# Recognizing a helical face of a bacterial phasin domain

The site considered here, on a bacterial phasin domain-containing protein, mixes acidic, basic and nonpolar side chains along its helices. A nanobody must cover the nonpolar patches without stranding nearby charges away from water. All structures and outcomes described here come from computational prediction, and none is measured experimentally.

Target: MKDWTSSRERYLREPVSNRLGELAANLARIKSFSRNDLNCDAVASLIEESKFFIEWTAMDAGIDRAAELVEMQVQLARWQLSWKSISADYSQRMKVAEQAKAWSDIVLEMSGLLSEPVPRHSRG

Starting nanobody: QLQLVESGGGLVQAGGSMRLSCAASGTLDIGTMGWHRQAPGKQRELVAKIYKRRPTYDDSVKGRFTISRDNTKNTVYLQMNSLKVEDTAVYYCAADPLIDLSPTYWGQGTQVTVSS

Structure prediction before any mutation:
């Protein structure tokens, strides 16, 4: 059984915005790697890690964002429980990829990392 | 399982408006819902889809069509304004289950015909 203690400590040192950014990146990797069945073990690890990222951050994200993250966490858990069969079925793998991309976009938006308060070019 | 019932199709003059509705019935929780269309001799193509409150539109319909959804009724709507003859097609409702990875569910299709 994998020990997540040091990963949790590192993750929690980051602000919530960066934590959500890491989650969004993992979800994007799930999308990318699911296109190839040779990546089955890598995707399983990303699914597990993403579940823990949500568990470790949801309390700090506020009620509305926490509710959405928990919905994703439930689905990631269902994927994990059936991952051997899902990864062997091309159609199901592609649905995982599509859903993971959608979640990645939502989580990245939650993070605020795409929002810039002031453009970097000069203003007249 | 899941059944999708479209309504609202028919004949309309170019420049006119039409609203399609699609109600999902069954026990499955629905993730993404949307509309595809198929003109004669062409492949079925995405028109619009919505996940949570995030719509996605094909470039050919942006600004003219609006997708919306009532999640409590599992019903999706497509408001089509400024209709053009090239919008003529059979419009299919589509739904992807939220919890499992079942194949996309499709409605029977409703004909939309835009006359000049």
């Amino acid at each position: 059984m994998k020990d997540w203690t040091s990963s949790r400590e590192r993750y929690l040192r980051e602000p919530v915005s960066n934590r959500l950014g890491e989650l969004a990146a993992n979800l994007a990797r799930i999308k990318s790697f699911s296109r190839n069945d040779l990546n089955c073990d890598a995707v399983a690890s990303l699914i597990e890690e993403s579940k823990f990222f949500i568990e470790w951050t949801a309390m700090d994200a506020g009620i509305d964002r926490a509710a959405e993250l928990v919905e994703m966490q439930v689905q990631l858990a269902r994927w994990q429980l059936s991952w051997k069969s899902i990864s062997a079925d091309y159609s199901q793998r592609m649905k995982v990829a599509e859903q993971a991309k959608a979640w990645s976009d939502i989580v990245l938006e939650m993070s605020g990392l795409l929002s810039e308060p002031v453009p970097r070019h000069s203003r007249g | 399982q899941l059944q999708l019932v479209e309504s609202g199709g028919g004949l309309v003059q170019a420049g006119g408006s039409m609203r399609l509705s699609c109600a999902a019935s069954g026990t499955l929780d629905i993730g993404t819902m949307g509309w595809h269309r198929q003109a004669p001799g062409k492949q079925r193509e995405l028109v619009a889809k919505i996940y949570k409150r995030r719509p996605t539109y094909d470039d050919s319909v942006k600004g003219r069509f609006t997708i919306s959804r009532d999640n409590t009724k599992n019903t999706v709507y497509l408001q089509m304004n400024s209709l053009k003859v090239e919008d003529t097609a059979v419009y299919y409702c589509a739904a992807d289950p939220l919890i499992d990875l079942s194949p996309t569910y499709w409605g029977q299709g409703t004909q939309v015909t835009v006359s000049s």

Numbering is sequential along each chain, without an antibody scheme. Each design is compared with the baseline, the best design up to that point.

## The CDR2 and CDR3 footprint

Initially, the binder's CDR2 pairs Lys49, Lys52 and Arg54 with target Glu98, Glu71 and Glu109, respectively. In CDR3, Asp96 and Thr104 engage target Lys95.

The first design combines K49H and L101Y, and computed binding goes down. Binder Lys49 ordinarily forms its salt bridge while Leu101 nestles among target Ile86, Gln92, Lys95 and Val96. The variant cannot be placed reliably, and lost charge, added bulk or both could be responsible.

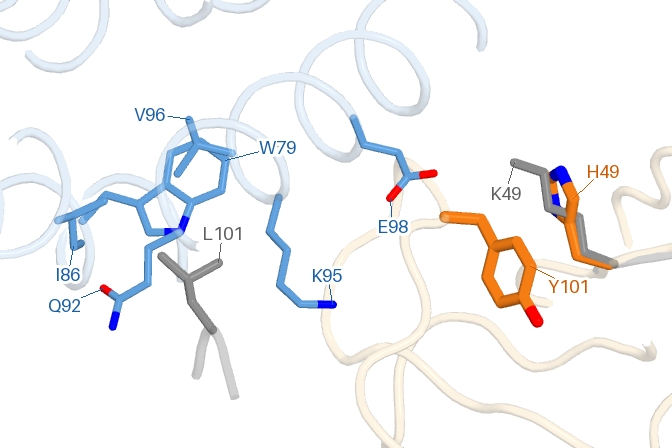
L101Y and K49H on the baseline pose near target Ile86, Lys95 and Glu98, with old side chains gray, new ones orange and target residues blue. These views use one predicted model apiece and draw its polar contacts as dashes; only those that persist from model to model count as bonds in the text.

With I99Y, the modelled interface improves, and this design becomes the baseline. Binder Ile99 rests against target Arg78 and makes a backbone hydrogen bond to Gln75, whereas tyrosine only grazes them. The contacts do not explain the gain.

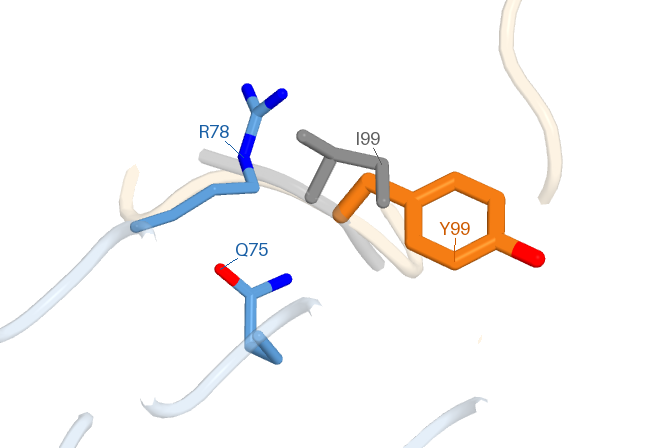
I99Y beside target Gln75 and Arg78.

Y99D is computed to be strongly unfavorable. The tyrosine's light contact with target Gln75 and Arg78 gives way to an uncertain binding mode. Aspartate might seem a natural partner for arginine, but nearby opposite charge apparently cannot replace the ring.

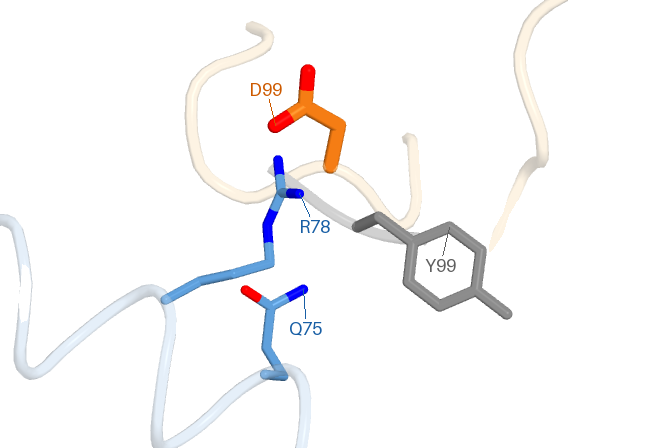
Y99D on the baseline pose, with target Gln75 and Arg78.

Pairing K52A with Y99V sends computed binding sharply down. Alanine cannot keep the salt bridge to target Glu71, valine offers less surface near target Arg78, and no dependable pose emerges. The costs of the edits cannot be separated.

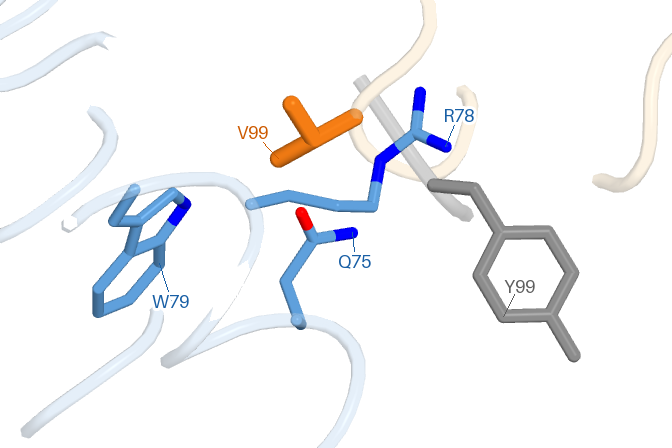
Y99V on the baseline pose, with target Gln75, Arg78 and Trp79.

The Y51Q design is expected to be a weaker binder. Binder Tyr51 lies against target Trp103 and Ile106 and hydrogen-bonds to the tryptophan. The variant's placement is uncertain, but glutamine, though able to hydrogen-bond, probably lacks the broad face this patch suits.

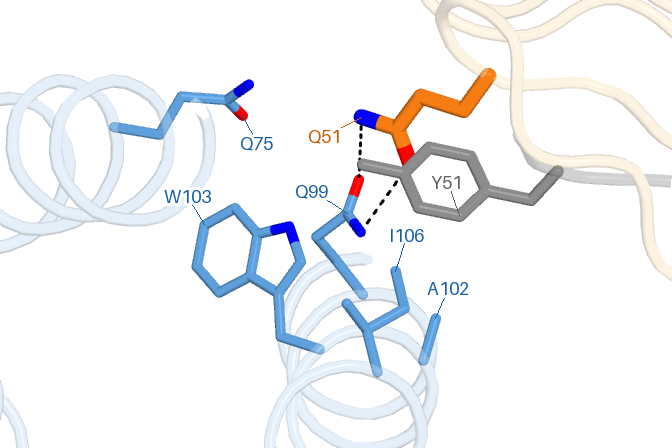
Y51Q among target Gln99, Ala102, Trp103 and Ile106.

When R54Y accompanies L101Y, the modelled interface deteriorates severely. Binder Arg54 touches target Ile106 and pairs with Glu109, while binder Leu101 occupies a site lined by target Trp79, Ile86 and Val96. The tyrosines remove a charge and may crowd that site, although no trustworthy pose confirms this.

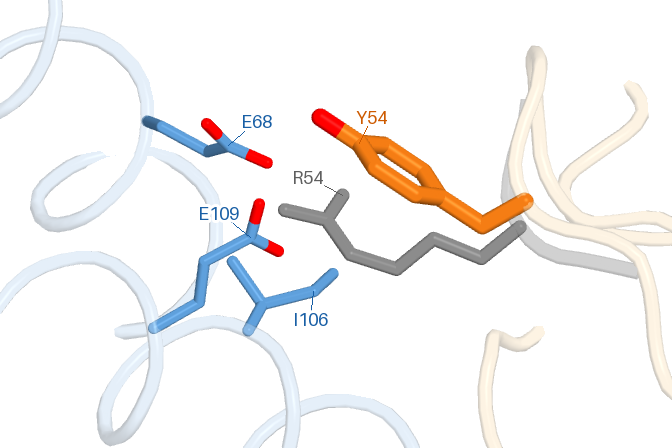
R54Y on the baseline pose, with target Glu68, Ile106 and Glu109.

Y51S together with S102G is computed to be highly unfavorable. Serine is probably too short to cover target Trp103 and Ile106. Binder Ser102 only brushes target Lys95, but glycine could loosen the loop. The pose is unresolved, and either edit may contribute.

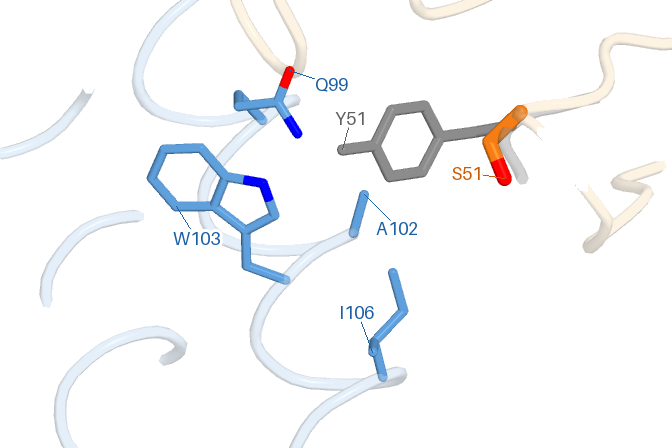
Y51S on the baseline pose, with target Ala102, Trp103 and Ile106.

With Y99N, computed binding falls steeply. The tyrosine near target Gln75 and Arg78 is gone, and the complex has no reliable arrangement. Since neutral asparagine also fares badly, aspartate's charge is unlikely to be its only drawback.

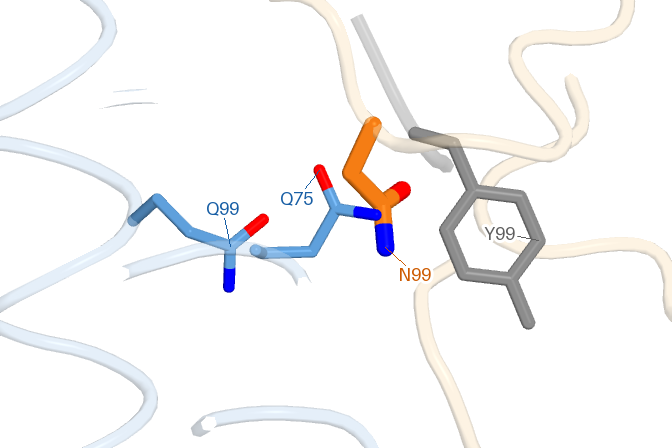
Y99N with target Gln75 and Gln99.

A design carrying Y99M and L101Y is expected to be a much weaker binder. It removes a ring near target Arg78 and adds one where leucine meets target Trp79 and Ile86, leaving the pose in doubt. Every design containing L101Y loses ground, but none isolates that edit.

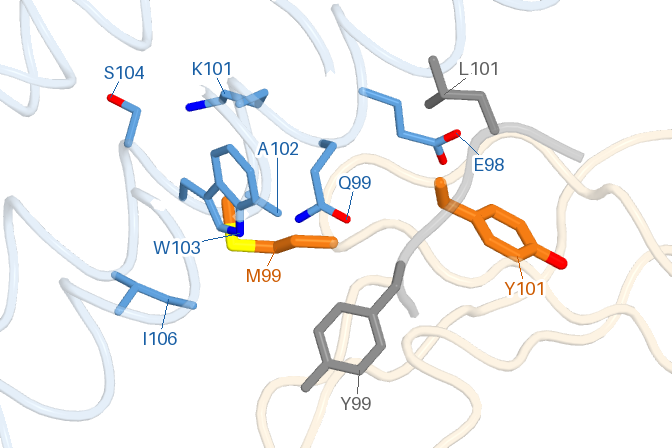
Y99M and L101Y on the baseline pose, with target Glu98, Gln99, Trp103 and Ile106.

## The acidic edge and the surroundings of target Lys95

With R54N, computed binding goes up, and the edit joins I99Y in the baseline. Asparagine keeps the contact with target Ile106 but gives up the salt bridge to Glu109. Meanwhile binder Lys52 settles against target Glu68 and Ile106, and binder Arg53 pairs with that same glutamate. The smaller residue plausibly lets its neighbors find partners that outweigh the loss.

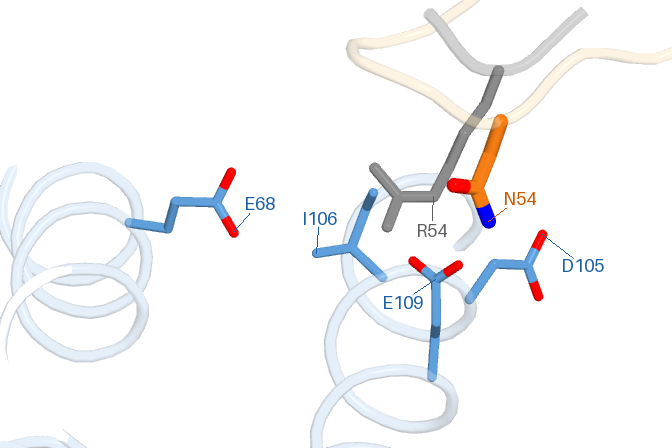
R54N near target Glu68, Asp105, Ile106 and Glu109.

S102W makes the modelled interface deteriorate greatly. Binder Ser102 has little contact with target Lys95, yet the tryptophan variant cannot be positioned with confidence. A lightly engaged position may still lack room for a large ring, or may help shape the loop.

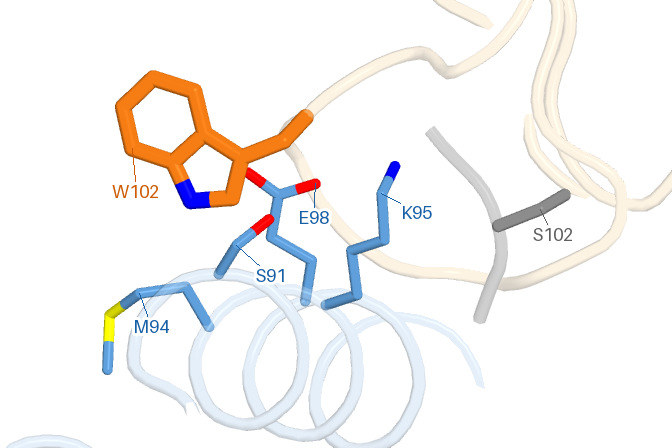
S102W on the baseline pose, with target Ser91, Met94, Lys95 and Glu98.

The combination of N54Q and P103K is computed to be favorable, and both edits are carried forward. Binder Gln54 reaches target Asp105 as well as Ile106. Binder Lys103 makes a backbone hydrogen bond to target Lys95, which the proline scarcely meets. Elsewhere, binder Leu101 gains a backbone hydrogen bond to that lysine, and Lys49 closes against target Glu98. Packing is lost between binder Lys52 and target Glu68, and between binder Leu101 and target Val96. Glutamine's reach and release from proline's backbone constraint are both plausible causes.

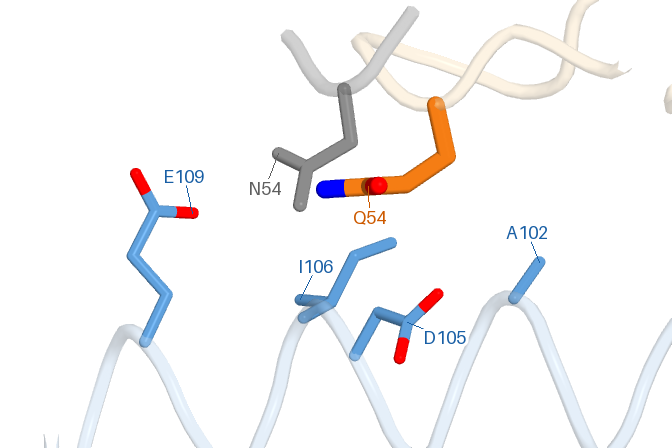
N54Q near target Ala102, Asp105, Ile106 and Glu109.

Q54R with Y99F yields a design expected to be a weaker binder. Binder Arg54 recovers its salt bridge to target Glu109, but binder Arg53 loses those it now holds with target Glu68 and Glu109, suggesting competition between the arginines. Binder Phe99 spreads over target Val74, Gln75 and Arg78, without the backbone hydrogen bond to Arg78 that tyrosine makes in this baseline. Binder Leu98 also gains contact with target Gln75. The added packing does not compensate, and neither edit can be blamed alone.

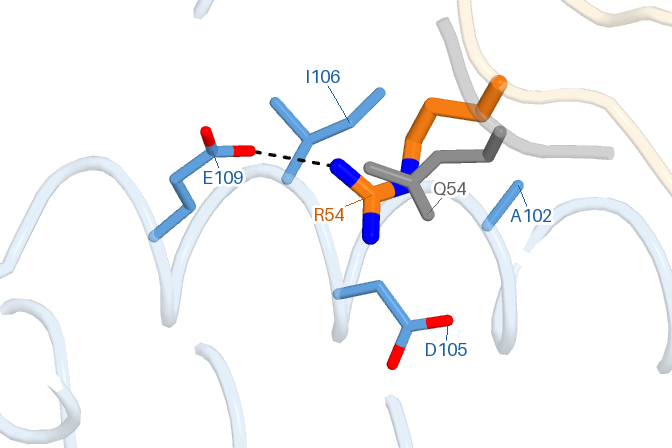
Q54R near target Ala102, Asp105, Ile106 and Glu109.

## The surface around target Arg78 and Trp79

L101E drives computed binding far down. Binder Leu101 fits against target Trp79, Ile86, Gln92 and Lys95. Glutamate stays in the site and hydrogen-bonds to Trp79, but loses the Ile86 contact and the backbone bond to Lys95. Binder Lys49 also ceases to pack against target Glu98. Taking a carboxylate out of water probably costs more than the new hydrogen bond repays.

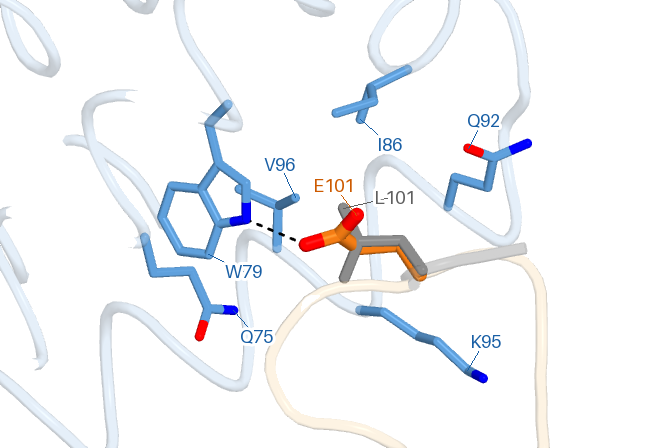
L101E among target Trp79, Ile86, Gln92, Lys95 and Val96.

Under T32I and Y99E, the modelled interface deteriorates sharply. Binder position 32, in CDR1, only skims target Gln99 with either side chain. Binder Glu99 loses the tyrosine's packing and backbone hydrogen bond with target Arg78, and binder Lys49 loses its packing against target Glu98. These changes point toward Y99E, although its effect is not isolated.

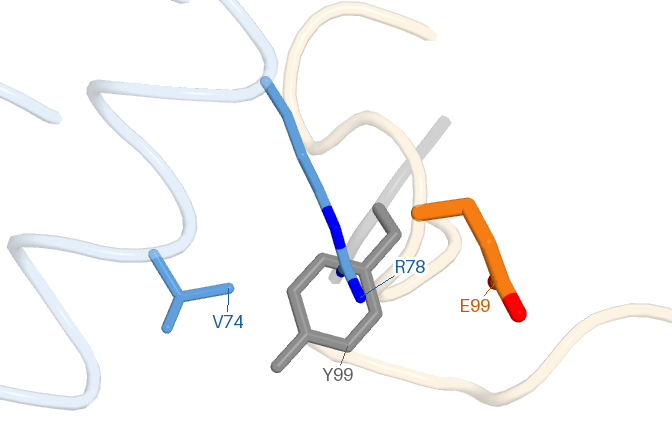
Y99E beside target Val74 and Arg78.

Y99D, applied to the present baseline, is again computed to be strongly unfavorable. The tyrosine now lies against target Arg78, while the aspartate variant finds no convincing pose. The gains elsewhere do not make this position tolerant of a short acid.

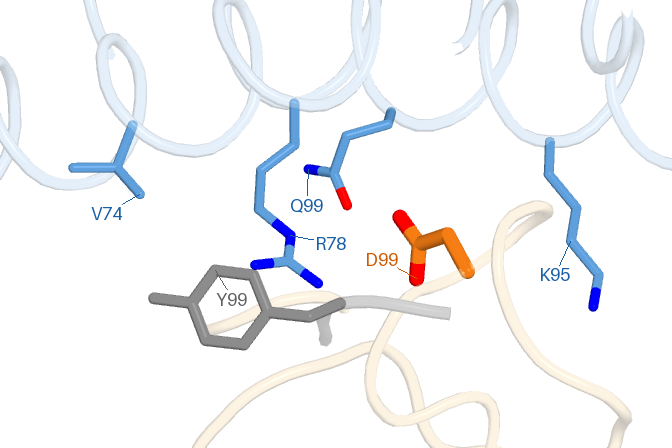
Y99D on the baseline pose, with target Val74, Arg78, Lys95 and Gln99.

With Y99H, computed binding goes down, though less than with aspartate. Histidine preserves the packing against target Arg78 but not the backbone hydrogen bond. Flat rings often sit well against arginine, so histidine may be a partial substitute for tyrosine.

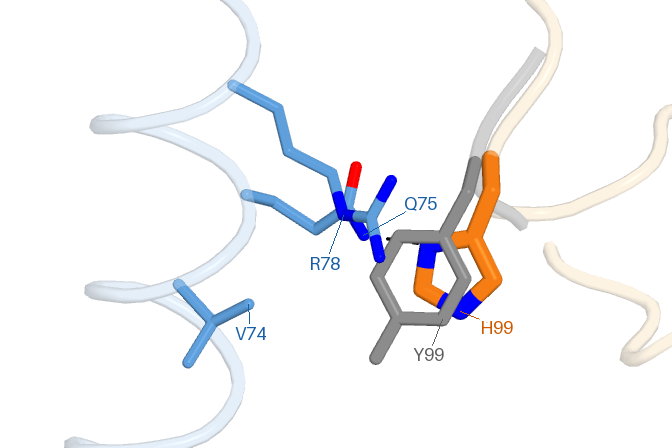
Y99H beside target Val74, Gln75 and Arg78.

## The interface as a whole

The best design carries R54Q, I99Y and P103K relative to the start. It is expected to be a much stronger binder, and its interface is predicted with moderate confidence.

Final nanobody: QLQLVESGGGLVQAGGSMRLSCAASGTLDIGTMGWHRQAPGKQRELVAKIYKRQPTYDDSVKGRFTISRDNTKNTVYLQMNSLKVEDTAVYYCAADPLYDLSKTYWGQGTQVTVSS

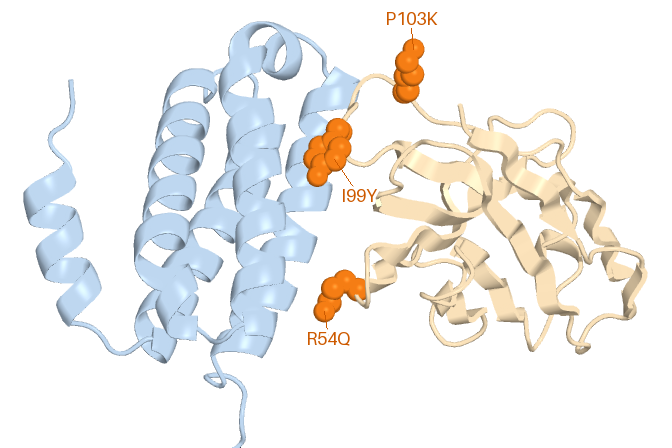
The final complex, with the target pale blue, the binder pale orange and the side chains that differ from the start as orange spheres.

The predictions favor tyrosine at binder position 51, against target Trp103 and Ile106, and leucine at position 101, against target Trp79 and Ile86. At binder position 99, beside target Arg78, tyrosine fares best among the residues tried, although phenylalanine is never tested alone.

Around these contacts, the favored model pairs binder Lys49, Lys52 and Arg53 with the target's glutamates. Binder position 54 does better with a neutral amide than with arginine. Target Lys95 is held by binder Asp96 and Thr104 and by backbone hydrogen bonds from Leu101 and Lys103.

On the binder, the predictions argue against smaller polar residues at 51, acids or asparagine at 99, glutamate at 101 and tryptophan at 102. They also favor judging each salt bridge or hydrogen bond together with the neighboring contacts it may displace.